User: How does a nanobody grip a surface where greasy side chains sit right beside charged ones? It has to cover the first kind without leaving the second short of polar partners. The target is a bacterial FeS cluster biogenesis domain-containing protein.

Target: MTQATQPAKGIMMTEAALKHVLELRDKHGKDLCLRVGVKGGGCSGMSYTMDFEDPANIRPDDEVFDYDGFKVVSDPKSMLYIYGLVLDYSNALIGGGFKFMNPNATQTCGCGTSFSA

Starting nanobody: EVQLVESGGGLVQPGGSLRLSCAASGFTSSINVMAWYRQAPGKGRELVAGISSRGSPWYADSVKGRFTISRDNAKNTLYLQMNSLRPEDTAVYYCAALAKSPYNSGPYYLYWGQGTLVTVSS

Predicted complex (target, then binder):
């Protein structure tokens, strides 16, 4: 019998994160999408990545999440690690910025930008 | 119902080869990512290799150059060709599939098979 992990949405954003991402996109003056993924390295073995990119660069096997016309995308390798990720944003003076709440992480570094899974 | 069924495990001498298969059934949509994981006794489960729906593969450094992942989308079957096997490759190997729920904006599920044992021993 095949067991599934607990259901999780793809890549999600809180209202705070979406507002901040859209503000950053608007400074570029272009209709860009946000690529979210992972790379090797960082203090816990893997690091989250976030990049604005041209929607023309979206590939057929990318996962695309639509926020009222704004697209968030991730590659298939990254999706194995970050399905169910919630991106949040904090204005706190210490420890503020984007927060990566990843249900698949077994450990997260103190800065919150690296993890092990 | 969704099923992932692995086969092809067994006992092999160091330097030998095995080919693992994983038959996937019951999925209502295409499978976004398929992968092989392994778990050695007393150790955590680790990714061995993955492959996208378009056939783009990636590998753990420890197996790169020795293992080849492939998938047959028409048969919905995942394969792992394992060459130049080493005692440290001994583990239960699990097939995994990441598939989107049929619900709108629905959850992704990471589905797991039951595993097939590979033992590499002189």
């Amino acid at each position: 019998m095949t067991q599934a992990t607990q259901p999780a949405k793809g890549i999600m954003m809180t209202e705070a994160a979406l507002k901040h991402v859209l503000e950053l996109r608007d400074k570029h003056g272009k209709d860009l999408c946000l690529r979210v993924g992972v790379k090797g390295g960082g203090c816990s073995g893997m690091s989250y990545t976030m990049d604005f990119e041209d929607p023309a660069n979206i590939r057929p096997d990318d996962e695309v999440f639509d926020y009222d016309g704004f697209k968030v995308v991730s590659d298939p390798k990254s999706m194995l690690y970050i399905y169910g990720l919630v991106l949040d944003y904090s204005n706190a003076l210490i420890g503020g910025g984007f927060k990566f709440m990843n249900p698949n992480a077994t450990q997260t570094c103190g800065c919150g930008t690296s993890f092990s899974a | 119902e969704v099923q992932l069924v692995e086969s092809g495990g067994g006992l092999v001498q160091p330097g030998g080869s095995l080919r693992l298969s994983c038959a996937a059934s019951g999925f209502t949509s295409s499978i976004n990512v398929m992968a092989w994981y392994r778990q050695a006794p007393g150790k955590g489960r680790e990714l061995v290799a993955g492959i996208s729906s378009r056939g783009s593969p990636w590998y753990a450094d420890s197996v790169k150059g020795r293992f080849t992942i492939s998938r047959d989308n028409a048969k919905n079957t995942l394969y792992l060709q394992m060459n130049s096997l080493r005692p440290e490759d001994t583990a239960v190997y699990y097939c995994a599939a990441l598939a989107k729920s049929p619900y709108n904006s629905g959850p992704y599920y990471l589905y797991w098979g039951q595993g097939t044992l590979v033992t590499v021993s002189s």

Reply: The starting binder divides the job. Its V33, W58, L98 and Y108 cover a patch formed by target P76, M79, L80 and Y83, while its S52 and N32 hydrogen-bond to target D61 and E63, respectively. Numbering is sequential along each chain, not by an antibody scheme. All structures and binding outcomes here are computed, not measured.

User: How does binding shift, if at all, with V33A/S52A/R54G?

Reply: It is predicted to shift sharply downward, with no reliable pose. Binder V33 in CDR1 rests against target P76 and L80, while S52 and R54 in CDR2 meet target D61. Trimming all three probably sacrifices both packing and a hydrogen bond. The start remains the working design, which changes only when a round improves on it.

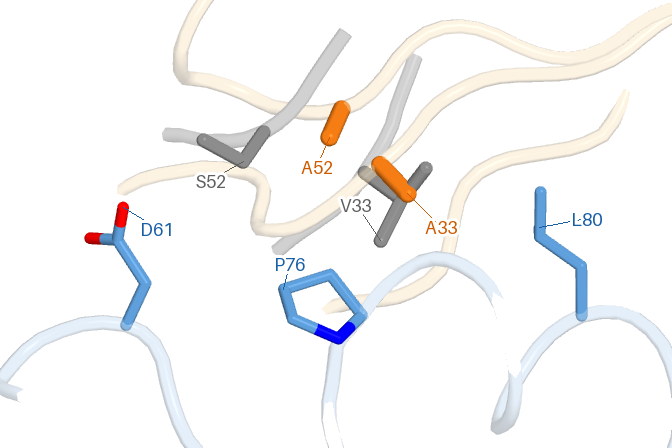
V33A and S52A near target D61, P76 and L80, with old side chains gray, new ones orange and target residues blue. Dashes in these pictures mark polar contacts in a single prediction; the description keeps to bonds found in a majority of the models.

User: What would you anticipate from L98E/S105D/L110A?

Reply: A steep predicted decline, without a convincing complex. In CDR3, L98 lies against target M79, L80 and Y83, and L110 also meets that tyrosine. Putting a carboxylate into this greasy patch while shortening a neighbor is plausibly costly, though no mutation is isolated.

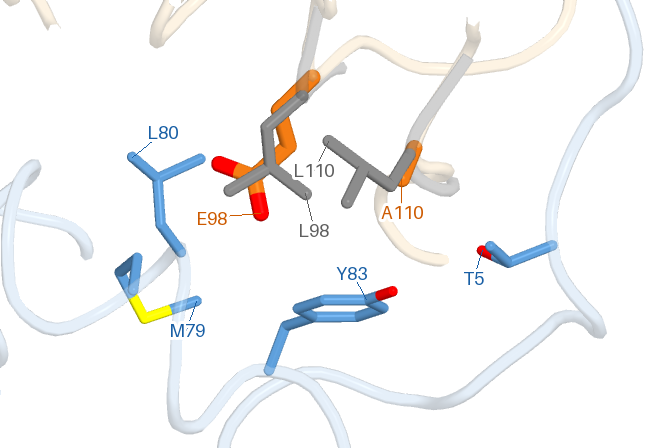
L98E and L110A overlaid on the earlier pose, near target M79, L80 and Y83.

User: Does S52V/R54E/S105Q help or hurt?

Reply: It hurts badly in the prediction, leaving the pose uncertain. Valine lacks the hydroxyl that binder S52 offers target D61, and R54E brings a negative charge toward the same aspartate. Either could be responsible.

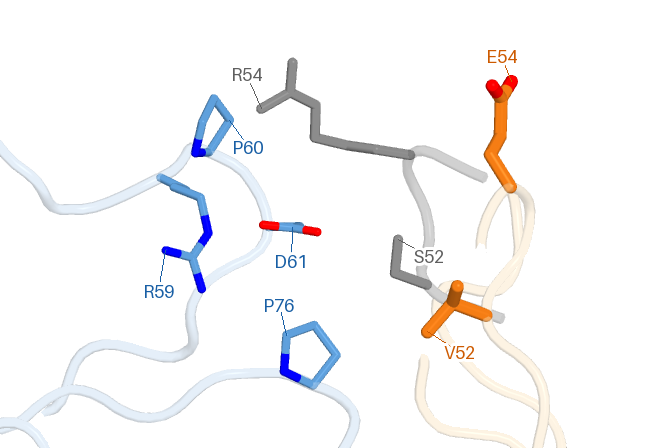
S52V and R54E near target P60, D61 and P76.

User: True or false: S56K costs the binder some binding.

Reply: True, a large loss is predicted. Binder S56 only grazes target D61, so lysine might seem a good partner, yet no dependable pose emerges. Crowding is possible, but the contacts don't explain it.

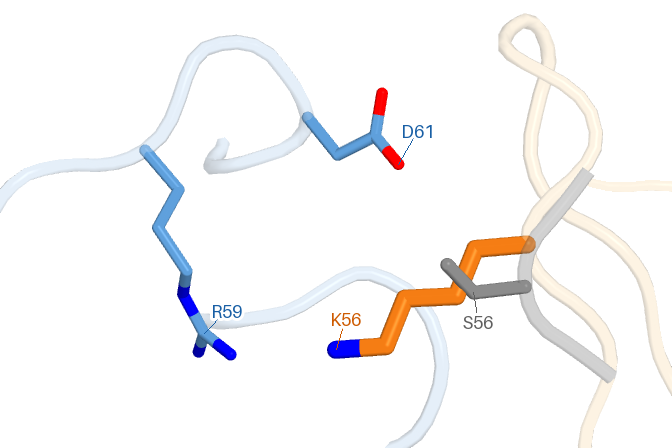
S56K near target R59 and D61.

User: What is the expected affinity change for W58F/G106K/Y108F?

Reply: An increase is expected, and this becomes the working design. Binder F58 keeps the tryptophan's contacts with target P76, K77 and L80. F108 gives up a hydrogen bond to target E63 but packs against it, still covering target F65, M79 and Y83. Binder K106 merely brushes target A8, and framework L47 gains contact with target K77. Smaller, less polar rings may fit better, but credit can't be divided.

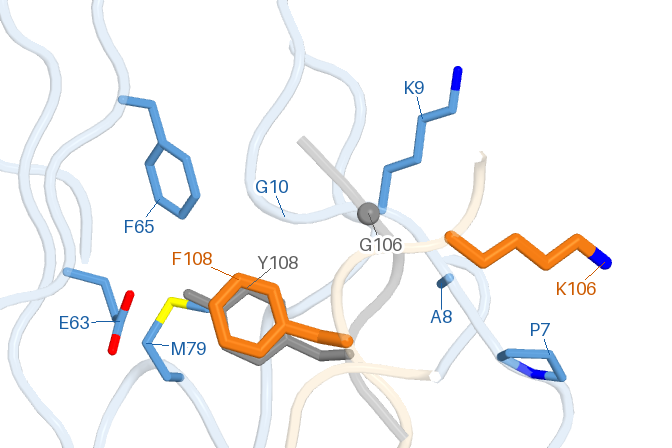
Y108F and G106K near target A8, K9, E63, F65 and M79.

User: Which way, if any, does N32D/S53M/Y109V shift binding?

Reply: Far downward, as modelled, and the binder finds no settled placement. Its S53 and Y109 have no steady target contacts, whereas N32 hydrogen-bonds to target E63. An aspartate there may repel the glutamate.

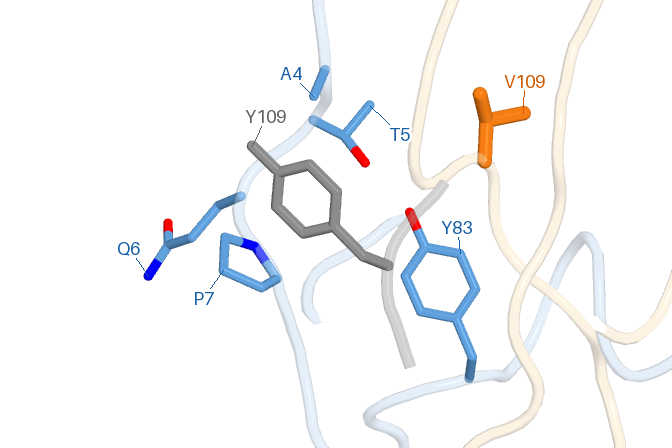
Y109V overlaid on the earlier pose, near target T5, Q6 and P7.

User: What outcome would you anticipate for K106N/P107V/L110K?

Reply: A predicted improvement, so all three carry forward. Binder N106 now packs against target K9 and F65 and pairs backbones with target G10. V107 retains proline's contact with target K9. K110 keeps leucine's contact with target Y83 and adds hydrogen bonds to target T5 and the backbone of target L80. Elsewhere, binder K100 gains a salt bridge with target E63, though F108 leaves target G10. CDR3 appears better able to lie along the target's N-terminal stretch.

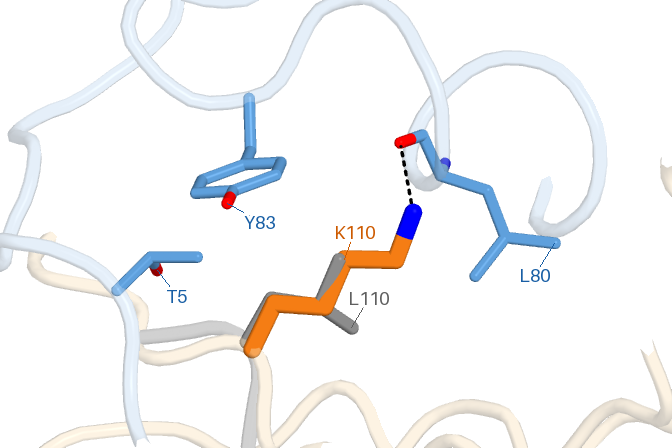
L110K near target T5, L80 and Y83.

User: Does N32D/S52V/F58P help or hurt?

Reply: It hurts greatly by prediction, with no trustworthy pose. The binder loses side-chain donors to target E63 and D61, along with the ring covering target P76, K77 and L80. Proline may also distort its backbone.

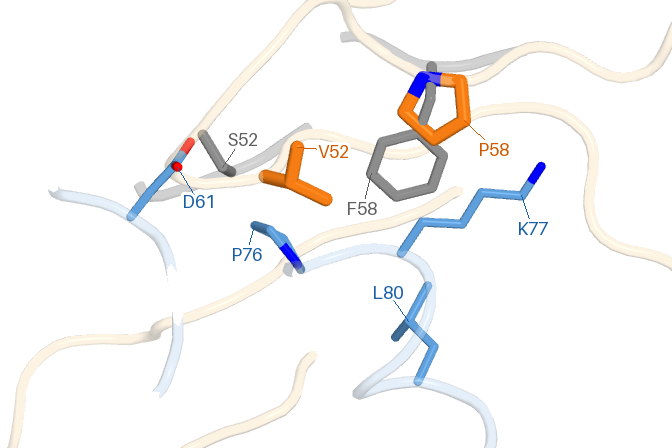
F58P and S52V overlaid on the earlier pose, near target D61, P76, K77 and L80.

User: True or false: F58W/V107P/F108Y costs binding.

Reply: True, the computed loss is large, although all three restore starting residues. Binder W58 keeps the same partners, but P107 leaves target K9, and Y108 regains its hydrogen bond to target E63 while losing target Y83 and a backbone bond to target A8. A residue's value seems to depend on the loop around it.

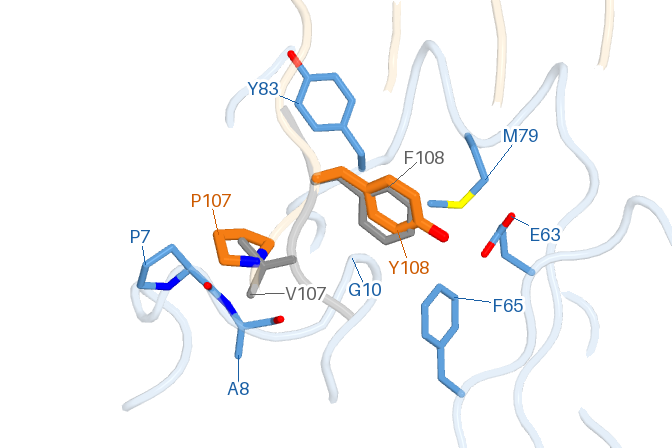
F108Y and V107P near target A8, E63, F65, M79 and Y83.

User: What affinity change is expected for S52V/S56A/N106V?

Reply: A large predicted decrease, and the complex becomes uncertain. In the working design, S52 and S56 both hydrogen-bond to target D61, and this round removes both hydroxyls. N106V might also disturb the fit against target K9 and F65.

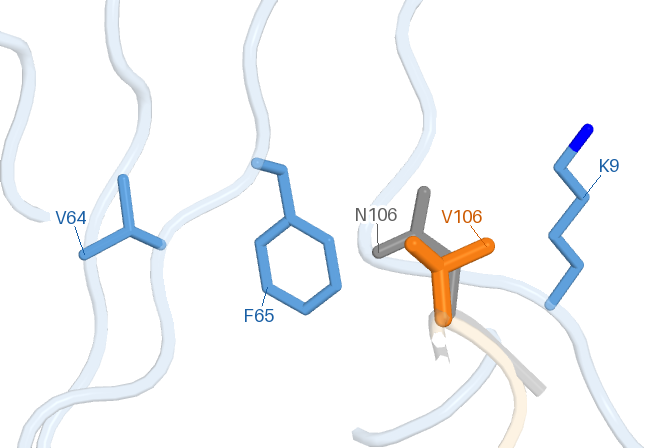
N106V overlaid on the earlier pose, near target K9, V64 and F65.

User: How does binding shift, if at all, with N32S?

Reply: It shifts upward in the prediction, and S32 joins the working design. Both side chains hydrogen-bond to target E63. The shorter serine may do so more comfortably, but the contacts alone don't explain the gain.

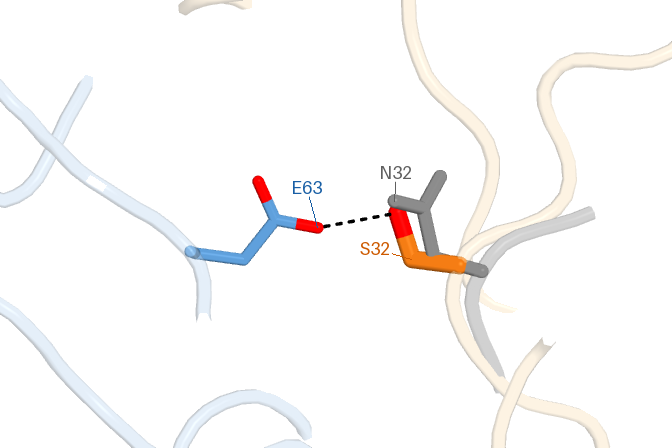
N32S beside target E63.

User: What would you anticipate from F108L?

Reply: A large modelled decline. Binder F108 spans target E63, F65, M79 and Y83, and leucine reaches only F65 of these. The backbone bond to target A8 survives, but binder K110 loses its backbone pairing with target T5. Being hydrophobic seems insufficient here without the ring's breadth.

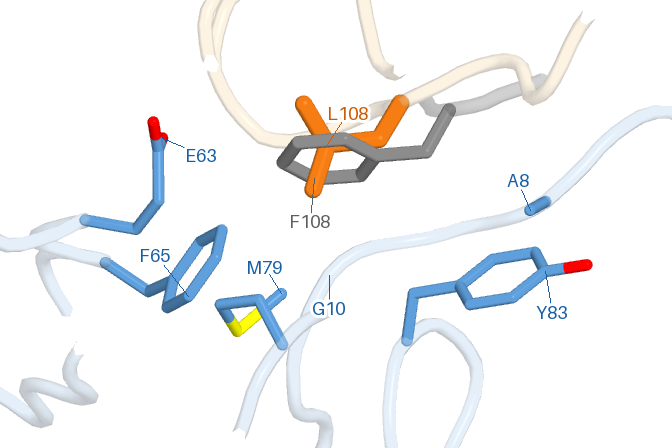
F108L near target E63, F65, M79 and Y83.

User: Does S52K help or hurt?

Reply: It is predicted to hurt severely. Lysine still touches target D61 and P76, but neither it nor binder S56 now hydrogen-bonds to the aspartate, and binder R54 loses contact with it too. A small, well-placed hydroxyl apparently matters more than an opposite charge.

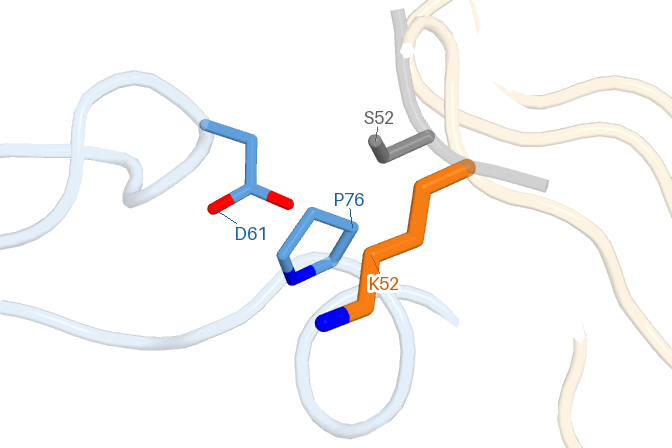
S52K near target D61 and P76.

User: True or false: S56T/F108L/Y109D costs binding.

Reply: True, predicted binding falls heavily. Binder T56 preserves the hydrogen bond to target D61, but L108 again misses target M79 and Y83, and D109 loses tyrosine's packing against target P7. F108L is damaging alone, so the other two can't be judged.

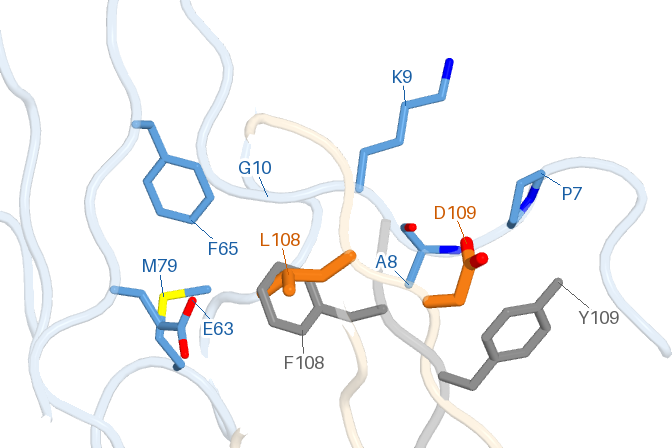
F108L and Y109D near target P7, K9, F65 and M79.

User: What is the expected affinity change for V107P?

Reply: A large decrease is expected. Proline packs against target A8 instead of K9, binder N106 loses its backbone bond to target G10, and framework L4 lets go of target T2. Proline's constrained backbone probably pulls CDR3 out of alignment with this stretch.

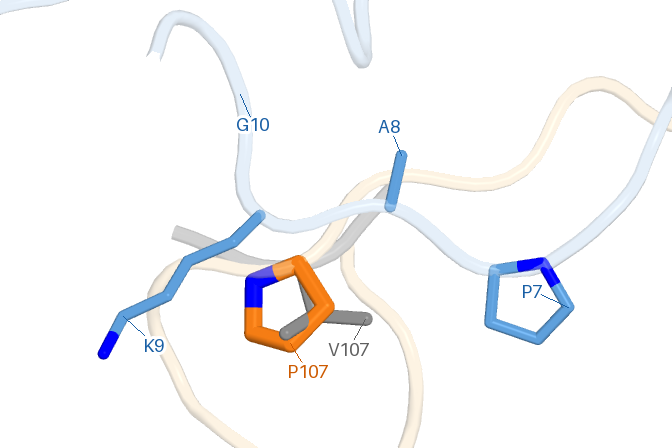
V107P near target P7, A8, K9 and G10.

User: How does S53H/R54F/F108M shift binding, if at all?

Reply: Steeply downward, as computed. Binder M108 keeps target E63 and F65 but misses target M79 and Y83. F54 retains arginine's packing against target P60 and D61, H53 makes no steady contact, and binder S56 loses its bond to the aspartate. New hydrogen bonds to the backbone of target V64 and D66 evidently don't compensate. The missing ring at binder position 108 is a likely contributor.

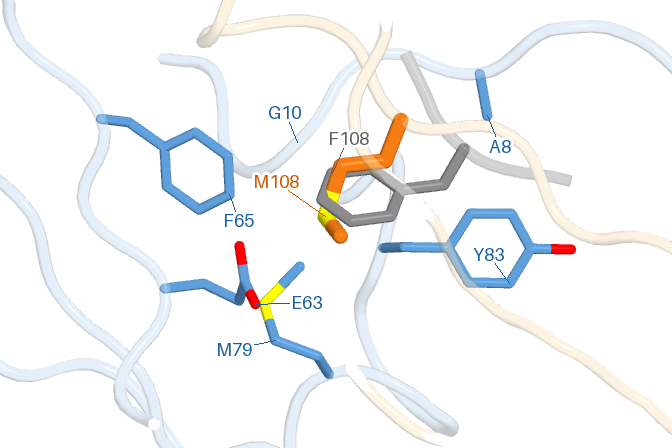
F108M near target E63, F65, M79 and Y83.

User: Which design comes out best overall?

Reply: The one carrying N32S/W58F/G106N/P107V/Y108F/L110K. It is predicted to bind far better than the start, with a confidently modelled interface.

Final sequence: EVQLVESGGGLVQPGGSLRLSCAASGFTSSISVMAWYRQAPGKGRELVAGISSRGSPFYADSVKGRFTISRDNAKNTLYLQMNSLRPEDTAVYYCAALAKSPYNSNVFYKYWGQGTLVTVSS

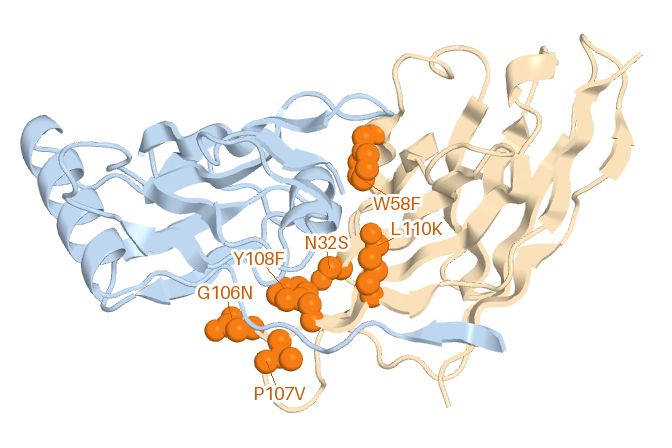
The whole final complex, with the target pale blue, the binder pale orange and side chains that differ from the start as orange spheres.

User: What does this target want from a binder?

Reply: The predictions favor phenylalanine at binder position 108, spanning target F65, M79 and Y83, with nonpolar V33, L47, F58 and L98 covering the adjoining helix. They favor small hydroxyl side chains at the acids: binder S52 and S56 for target D61, and binder S32 for target E63, which also pairs with binder K100. They also favor a CDR3 that pairs backbones with the target's N-terminal stretch through N106, F108 and K110, with valine at 107.

Single mutations argue against lysine at binder position 52 or 56, proline at 107 in this loop, and leucine at 108. Combined mutations suggest, less firmly, avoiding acidic side chains at 32, 54 and 98.